The target is a Rad21/Rec8-like protein C-terminal eukaryotic domain-containing protein from Pentapetalae.

Target sequence: MPCDESRLLENSGWSSRTRAVAKYLQNLLEDEAVHGHKVLSMDSLLARKTRKEASRMFFETLVLKTRDYIHVEQVKPFDNICVKAGAKLMKSDF

Starting minibinder sequence: MSKTLYHIYLEIIDANGESSSFHYGAAPYTDDPAEKQRKRDALLKELGILLENIGEEEFPPGTSVKVEIIFDNQKFSVDLDKLN

Backbone model:
């Protein structure tokens, strides 16, 4: 099992949905960083989703925010939420 | 005056534009890092149940569901129907 045990232990109790979203955001933000962009749009993450899918995605991003895997900013109420990689996101294995 | 660690606010707007507002639990401010983390975990558990119930609910056509969260002095507002 080639993985960082400290990273695995930190997220070992996560739901499969939380892990999947963390990996998804890690890949997207890694790809954006290669092209000089460091921000994802919540509008893009939620686009063309049912309310059920959007609520699940939104919840999981908040879980990751509270654990310092991502940073989020919203300038005005109901504006797009900008998502940026936190220090732990790119160093973790999900 | 009141300091709040977190607060969840739900607004449901029907097809006629009539809104119903619901306030879920609030946690008062605390200096204790362990208590802050415990209250965050409680918030996320409560919010997860709320959002799952909203996702499973069959709302009448034209309903809009909006969620606002205050969390550690940050506010986040999302319209769950904005882009679906």
């Amino acid at each position: 099992m080639p993985c960082d045990e400290s990273r695995l232990l930190e997220n070992s109790g996560w739901s499969s949905r939380t892990r999947a979203v963390a990996k998804y955001l890690q890949n997207l933000l890694e790809d954006e960083a290669v092209h000089g962009h460091k921000v994802l749009s919540m509008d893009s993450l939620l686009a063309r989703k049912t309310r059920k899918e959007a609520s699940r995605m939104f919840f999981e991003t908040l879980v990751l925010k509270t654990r310092d895997y991502i940073h989020v900013e919203q300038v005005k109420p109901f504006d797009n939420i900008c998502v940026k990689a936190g220090a732990k996101l790119m160093k973790s294995d999900f | 005056m009141s300091k709040t660690l977190y607060h969840i606010y739900l607004e449901i707007i029907d097809a006629n534009g009539e809104s119903s507002s619901f306030h879920y639990g609030a946690a008062p401010y605390t200096d204790d890092p362990a208590e802050k983390q415990r209250k965050r975990d409680a918030l996320l558990k409560e919010l997860g149940i709320l959002l799952e119930n909203i996702g499973e609910e069959e709302f009448p056509p034209g309903t809009s569901v909006k969620v606002e969260i205050i969390f550690d002095n940050q506010k986040f507002s999302v319209d769950l129907d904005k882009l679906n």

Every structure here is predicted, and every verdict on binding is computed from those modelled interfaces rather than measured.

## Mutant 1

How does Glu56Asp, in the binder's first helix, compare with the starting design?

Prediction: The two perform about equally in silico, and the starting design remains the incumbent. Glutamate and aspartate both form a salt bridge with target Lys52, so the shorter acid seems to reach far enough.

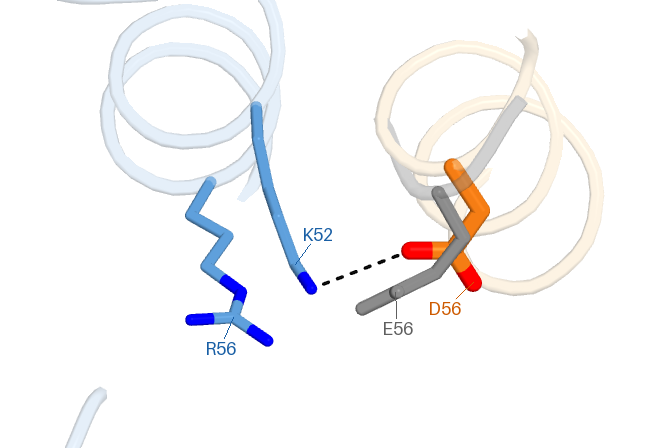
Glu56Asp near target Lys52 and Arg56, with the old side chain gray, the new one orange and target residues blue. Throughout, dashed lines are the polar contacts of just the one model drawn; the text counts only contacts that most of the models share.

## Mutant 2

What comes of Ser77Asn, in the binder's fourth strand?

Prediction: It underperforms in silico. Like serine, asparagine makes a backbone hydrogen bond to target Gln74 and rests against target Pro77 and Phe78. It even adds a backbone-to-backbone bond with Phe78, while binder Leu83 picks up target Leu46. These contacts do not explain the decline.

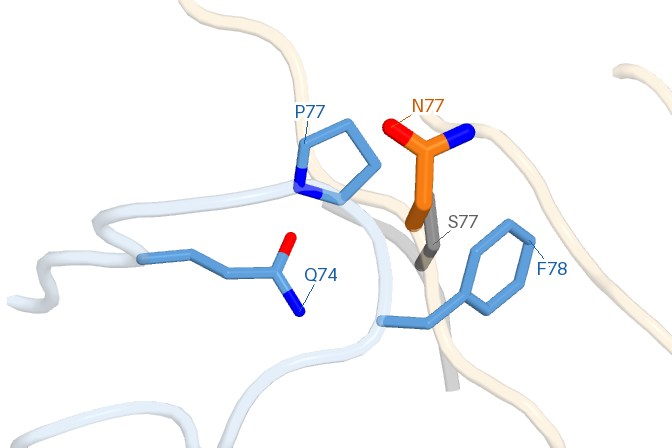
Ser77Asn beside target Gln74, Pro77 and Phe78.

## Mutant 3

How does the binder fare with Leu51Lys + Phe71Leu + Val78Arg?

Prediction: The mutant underperforms in silico and cannot be placed reliably on the target. In the incumbent, binder Leu51 lies against target Ser55 and Phe59, Val78 meets target Phe58, and Phe71 has no steady partner. Putting positive charges where nonpolar side chains covered aromatic rings is plausibly costly, though no single mutation can be blamed.

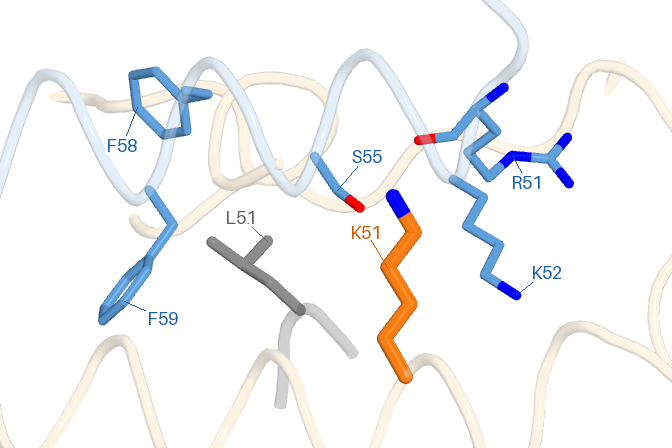
Leu51Lys laid onto the earlier pose, near target Ser55, Phe58 and Phe59.

## Mutant 4

What does Leu80Ala do in the binder's C-terminal loop?

Prediction: It underperforms by a wide margin in silico, leaving no dependable binding pose. Leucine sits against target Ala54 and Ser55, two small helix residues. Alanine's lone methyl group probably cannot fill the space over them.

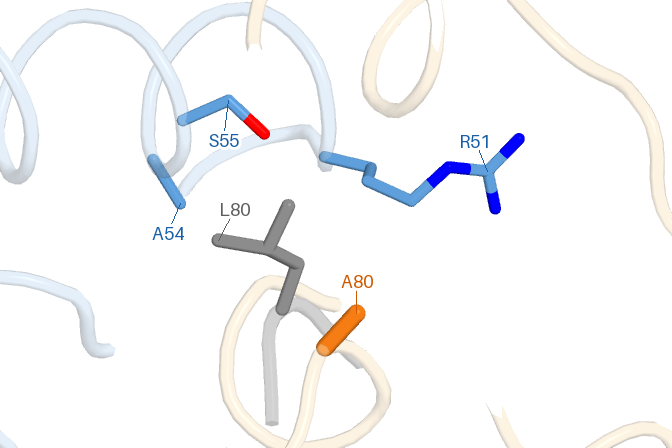
Leu80Ala with target Arg51, Ala54 and Ser55.

## Mutant 5

And Leu83Pro, next to the end of the binder chain?

Prediction: It holds level in silico, and the incumbent stays. Leucine touches target Asp43 and Ala47, whereas proline makes no lasting contact. This leucine's packing apparently contributes little.

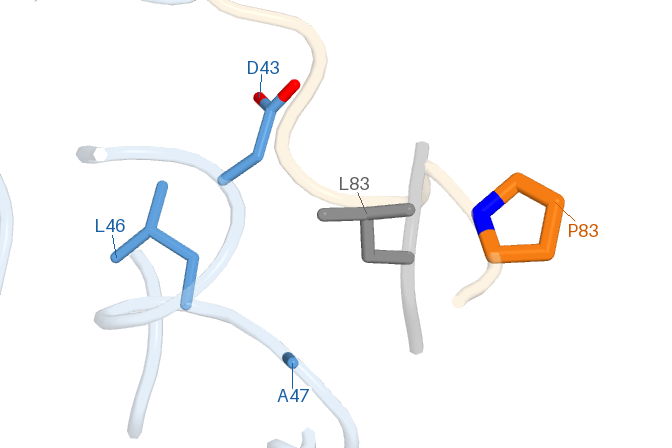
Leu83Pro near target Asp43, Leu46 and Ala47.

## Mutant 6

What follows from Lys82Ile, in the same binder loop?

Prediction: The mutant underperforms in silico. Lysine forms a salt bridge with target Asp43 and a hydrogen bond to the backbone of target Phe78; isoleucine only grazes Asp43. Binder Val65 and Leu83 also lose target Arg51 and Ala47, respectively, though binder Phe76 gains target Glu73. The likely cost is giving up polar bonds with little in return.

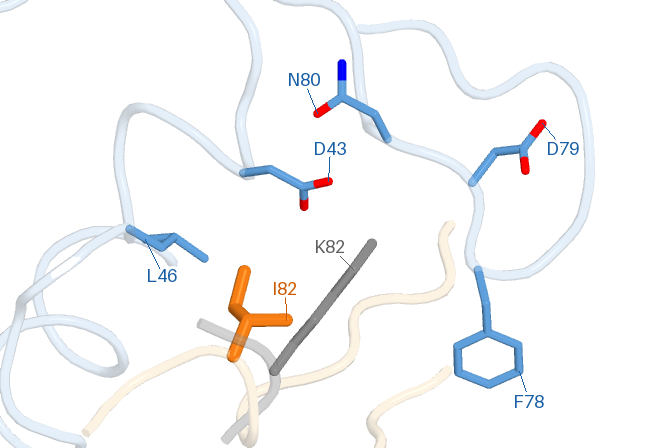
Lys82Ile among target Asp43, Leu46 and Phe78.

## Mutant 7

Where does Asp79Glu + Leu80Tyr + Leu83Asn leave the binder?

Prediction: It underperforms in silico, with no convincing pose. Previously, binder Asp79 only brushed target Phe78, Leu80 covered target Ala54 and Ser55, and Leu83 touched target Asp43 and Ala47. Since position 80 has already proved sensitive, the bulky tyrosine is a suspect, but the three effects cannot be separated here.

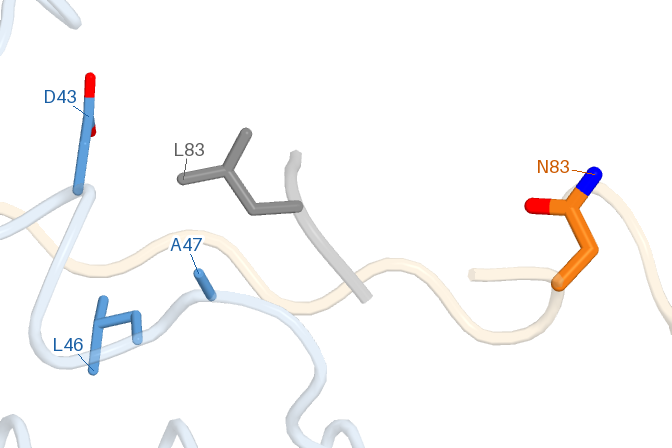
Leu83Asn laid onto the earlier pose, near target Asp43, Leu46 and Ala47.

## Mutant 8

What about Leu83Asn by itself?

Prediction: It outperforms the incumbent in silico and takes its place. Where leucine merely packed, asparagine hydrogen-bonds to target Asp43, lies against Asp43 and Leu46, and makes a backbone-to-backbone bond with target Arg48. An amide seems better suited to this partly polar patch. The previous mutant's trouble therefore probably came from its other mutations.

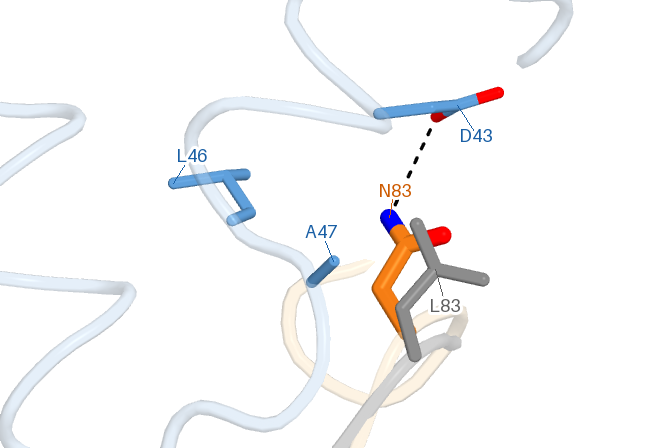
Leu83Asn beside target Asp43, Leu46 and Ala47.

## Mutant 9

How does Arg40Met, in the binder's first helix, compare?

Prediction: It is on a par in silico and is not carried forward. Methionine keeps arginine's packing against target Thr66 but gives up a hydrogen bond to that residue's backbone. Neither the bond nor the charge appears essential.

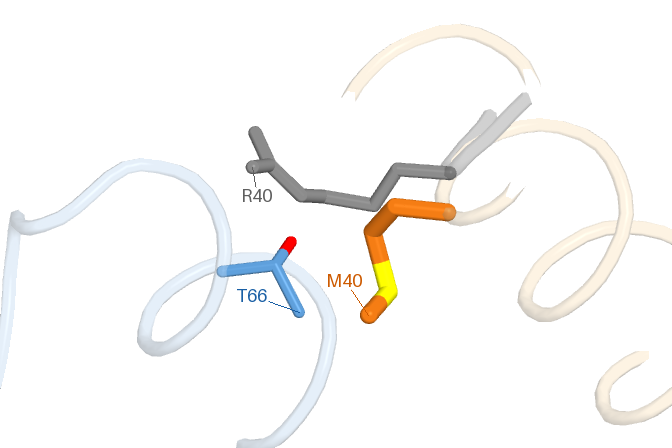
Arg40Met next to target Thr66.

## Mutant 10

What happens when Lys82Glu reverses a charge in the binder's tail?

Prediction: Little changes in silico, so the incumbent stands. The tail does rearrange: position 82 leaves target Asp43 and Phe78 to rest on target Thr50 and hydrogen-bond to the backbone of target Arg51. Binder Thr63 and Leu80 gain backbone bonds to Arg51, and binder Asn83 gains one to target Lys49.

Meanwhile, binder Asp81 loses its salt bridge with Arg51, and Asn83 stops packing on target Asp43 and Leu46. The new arrangement may roughly compensate for the old.

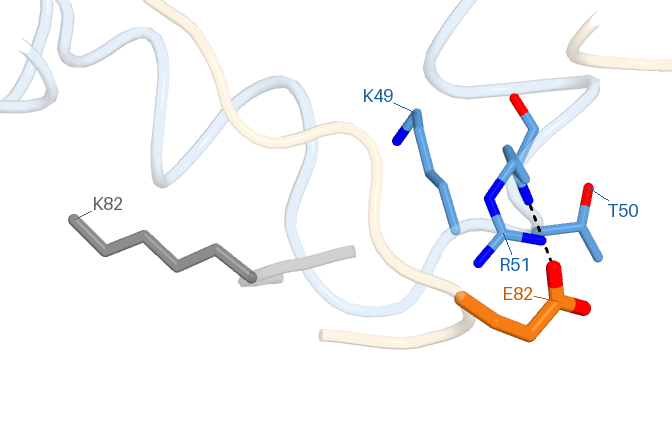
Lys82Glu near target Lys49, Thr50 and Arg51, with the old binder laid onto the new pose.

## Mutant 11

What is the effect of Gly55Gln, in the binder's first helix?

Prediction: This mutant underperforms in silico. Glycine hardly reaches target Lys52 and Ser55, whereas glutamine presses on the former and hydrogen-bonds to the latter. Binder Leu44 and Asp81 also gain packing on target Leu62 and Arg51, respectively. However, the salt bridge from binder Glu56 to Lys52 disappears, suggesting that the added side chain disturbs a more useful interaction.

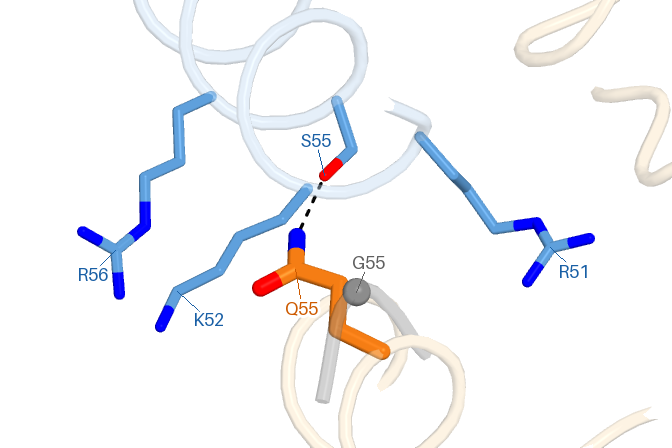
Gly55Gln with target Arg51, Lys52, Ser55 and Arg56.

## Mutant 12

How does Ile69Val, in the binder's third strand, turn out?

Prediction: It outperforms in silico and becomes the incumbent, retaining Asn83. Isoleucine touches target Phe58 and Leu62, while valine keeps only Phe58. The smaller side chain may let its neighbours settle better, but the contacts alone do not account for the gain.

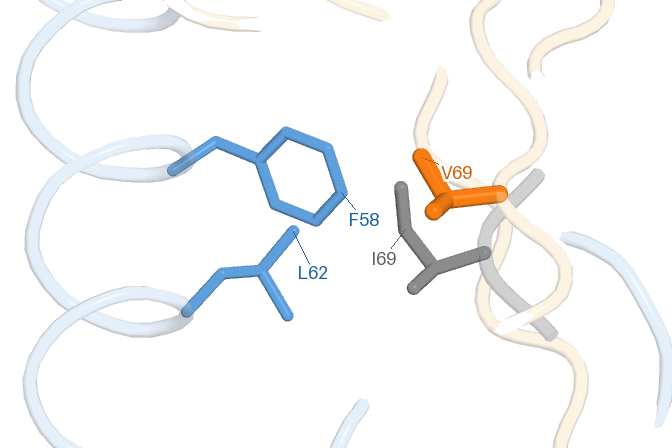
Ile69Val beside target Phe58 and Leu62.

## Mutant 13

What results from Gly48Glu + Ser77Thr + Leu80Phe in the binder?

Prediction: The combination underperforms badly in silico. The binder adopts a different pose in which none of the new residues holds a steady contact. Gone are Ser77's hydrogen bonds to target Gln74 and Phe78, Leu80's packing on target Arg51, Ala54 and Ser55, and Gly48's faint touch on target Phe59. Extra bulk at position 80 could be responsible, but this mutant does not isolate it.

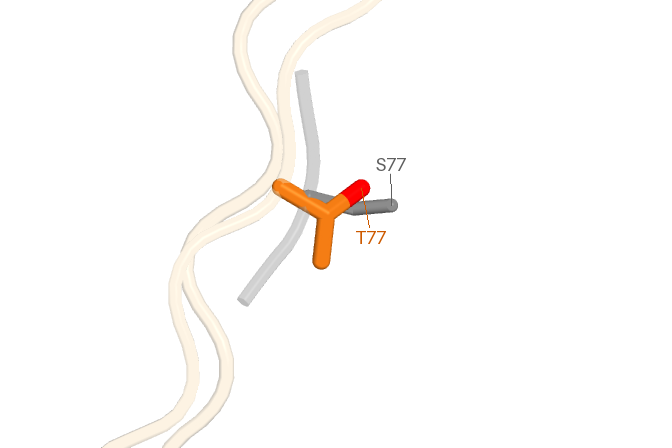
Ser77Thr with the old binder laid onto the new pose, where no target residue is close enough to be drawn.

## Mutant 14

What does Phe76Tyr + Ser77Thr + Val78Ile do along the binder's fourth strand?

Prediction: The trio outperforms in silico, and all three mutations enter the incumbent. Tyr76 keeps phenylalanine's contacts with target Lys65 and Val72 and also reaches target Phe58 and Leu62. Thr77 preserves serine's hydrogen bonds to target Gln74 and Phe78, and Ile78 stays on Phe58. Binder Lys82 gains packing on target Asp43, while binder Gln74 loses a hydrogen bond to Lys65.

Fuller coverage of the hydrophobic patch may help, as may threonine's preference for strands, but the credit belongs to the set.

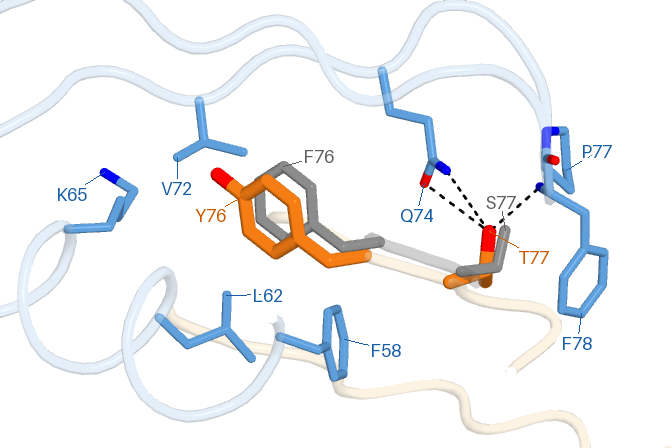
Phe76Tyr and Ser77Thr with target Phe58, Leu62, Lys65, Val72, Gln74 and Phe78.

## Mutant 15

How does the binder respond to Lys82Arg, which keeps the positive charge?

Prediction: It underperforms sharply in silico. Arginine retains the salt bridge with target Asp43 and the hydrogen bond to the backbone of target Phe78, losing only the packing against Asp43. So small a difference does not explain so large a drop, though it suggests that charge alone is insufficient here.

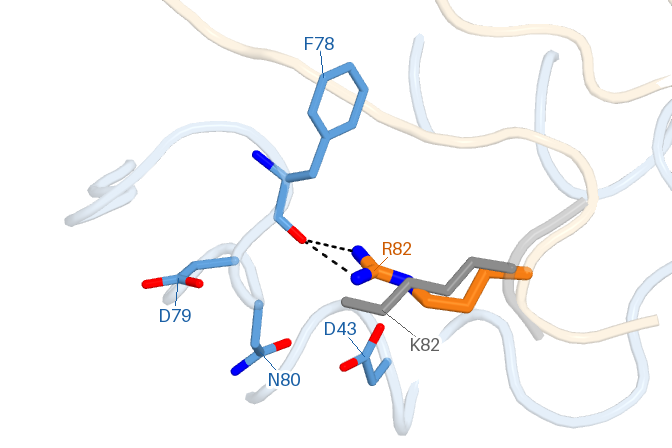
Lys82Arg near target Asp43, Phe78, Asp79 and Asn80.

## Mutant 16

What about Asp79Ser, at the end of the binder's fourth strand?

Prediction: In silico, it underperforms heavily. Aspartate only skims target Phe78, and serine has no steady partner. Yet the pose shifts: binder Arg40 leaves target Thr66, binder Ile54 leaves target Arg51, and binder Glu52 loses its salt bridge with target Arg17. Asp79 may help shape the binder, a role its target contacts would not reveal.

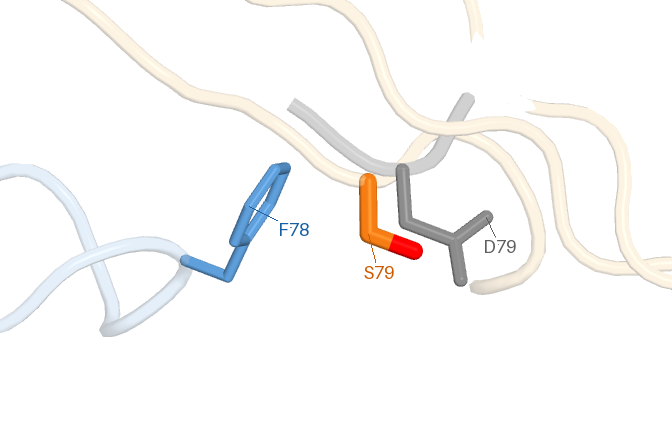
Asp79Ser beside target Phe78.

## Mutant 17

How does the binder do with Gly48Glu + Ile54Val + Lys82Glu?

Prediction: The mutant greatly underperforms in silico. Glu48 packs on target Phe59, which glycine scarcely reached, and forms a salt bridge with target Arg17, while binder Glu52 loses its own bridge to Arg17. Val54 stays on target Arg51. Glu82 abandons target Asp43 and Phe78 and just grazes target Lys49.

Binder Leu80 gains a backbone bond to Arg51, but binder Leu51 loses one to target Ser55 and binder Val67 leaves target Phe58. The new salt bridge may merely displace an old one. Lys82Glu was neutral in an earlier incumbent, and no mutation can be singled out.

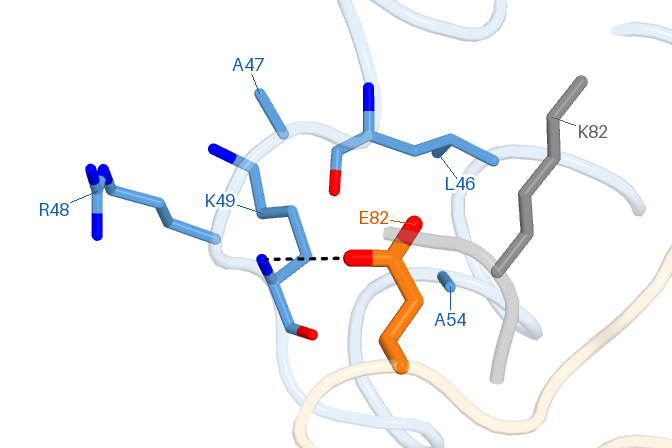
Lys82Glu near target Arg48 and Lys49, with the old binder laid onto the new pose.

## Mutant 18

What does Leu80Phe do to the binder on its own?

Prediction: It underperforms severely in silico, and no trustworthy pose emerges. Leucine nestles against target Arg51, Ala54 and Ser55, where a rigid ring may not fit. Together with the alanine result, this points to a site selective for both size and shape.

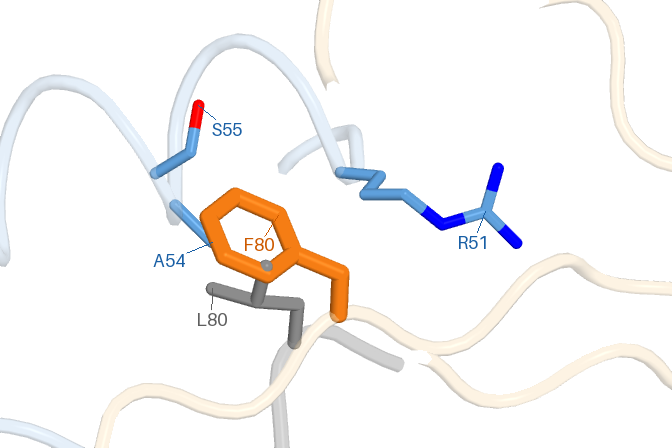
Leu80Phe laid onto the earlier pose, with target Arg51, Ala54 and Ser55.

## Mutant 19

What is the outcome of Leu51Ser + Gly55Tyr + Thr63Gln in the binder?

Prediction: It underperforms by a long way in silico and lacks a reliable pose. In the incumbent, binder Leu51 covers target Ser55, Phe58 and Phe59, Gly55 lies near target Lys52 and Ser55, and Thr63 just reaches target Arg51. Serine would provide less nonpolar cover and tyrosine might crowd the target helix, but the contributions remain entangled.

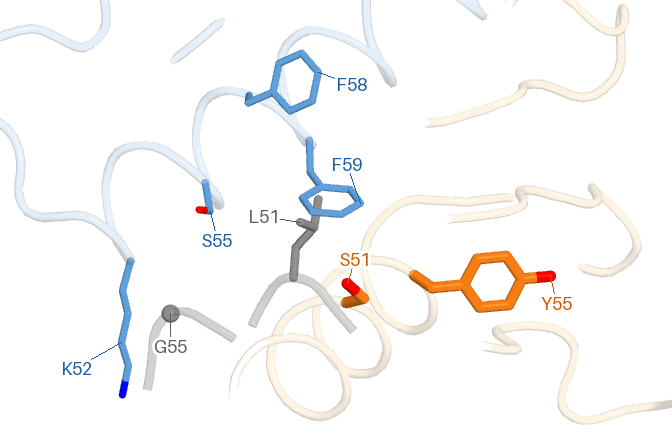
Leu51Ser and Gly55Tyr near target Lys52, Ser55, Phe58 and Phe59.

## The final design

The best design is mutant 14, carrying Ile69Val + Phe76Tyr + Ser77Thr + Val78Ile + Leu83Asn. It far outperforms the starting design in silico, and its interface is predicted with confidence.

Final sequence: MSKTLYHIYLEIIDANGESSSFHYGAAPYTDDPAEKQRKRDALLKELGILLENIGEEEFPPGTSVKVEVIFDNQKYTIDLDKNN

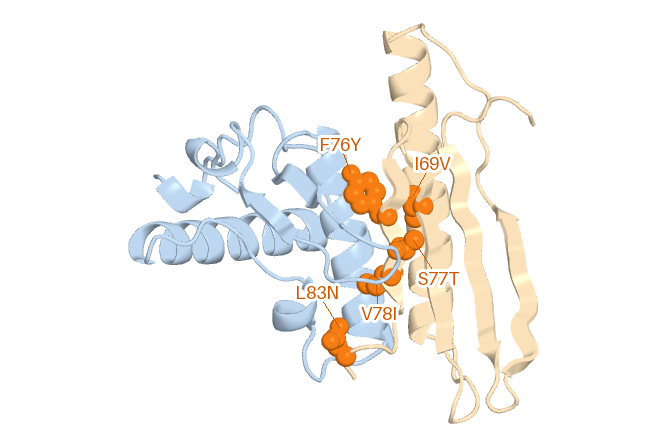
The final complex, with the target pale blue, the binder pale orange and side chains that differ from the start as orange spheres.

## What this target wants

The predictions favor nonpolar cover over target Phe58, Phe59, Leu62 and Val63, supplied by binder Leu44, Leu47, Leu51, Val67, Val69, Tyr76 and Ile78. More bulk is not always preferred, since valine outperforms isoleucine at position 69. Binder Leu80, against target Arg51, Ala54 and Ser55, looks especially particular: every mutant that replaces it underperforms.

Around that core, the models favor matched polar groups. Binder Glu52 pairs with target Arg17 and Arg56, an acid at binder position 56 with target Lys52, and binder Asp81 with target Arg51. Binder Thr77 hydrogen-bonds to target Gln74 and Phe78, while binder Lys82 and Asn83 meet target Asp43. At position 82, lysine is preferred to isoleucine or arginine, and glutamate keeps pace only in a mutant with a rearranged tail.

The predictions also favor keeping binder Gly55 and Asp79, despite their slight contacts, and avoiding asparagine at position 77. Charged or polar replacements at binder positions 51 and 78 look risky, although they are tested only in combinations. Added contacts do not guarantee better predicted binding, particularly when they come at the expense of an existing salt bridge.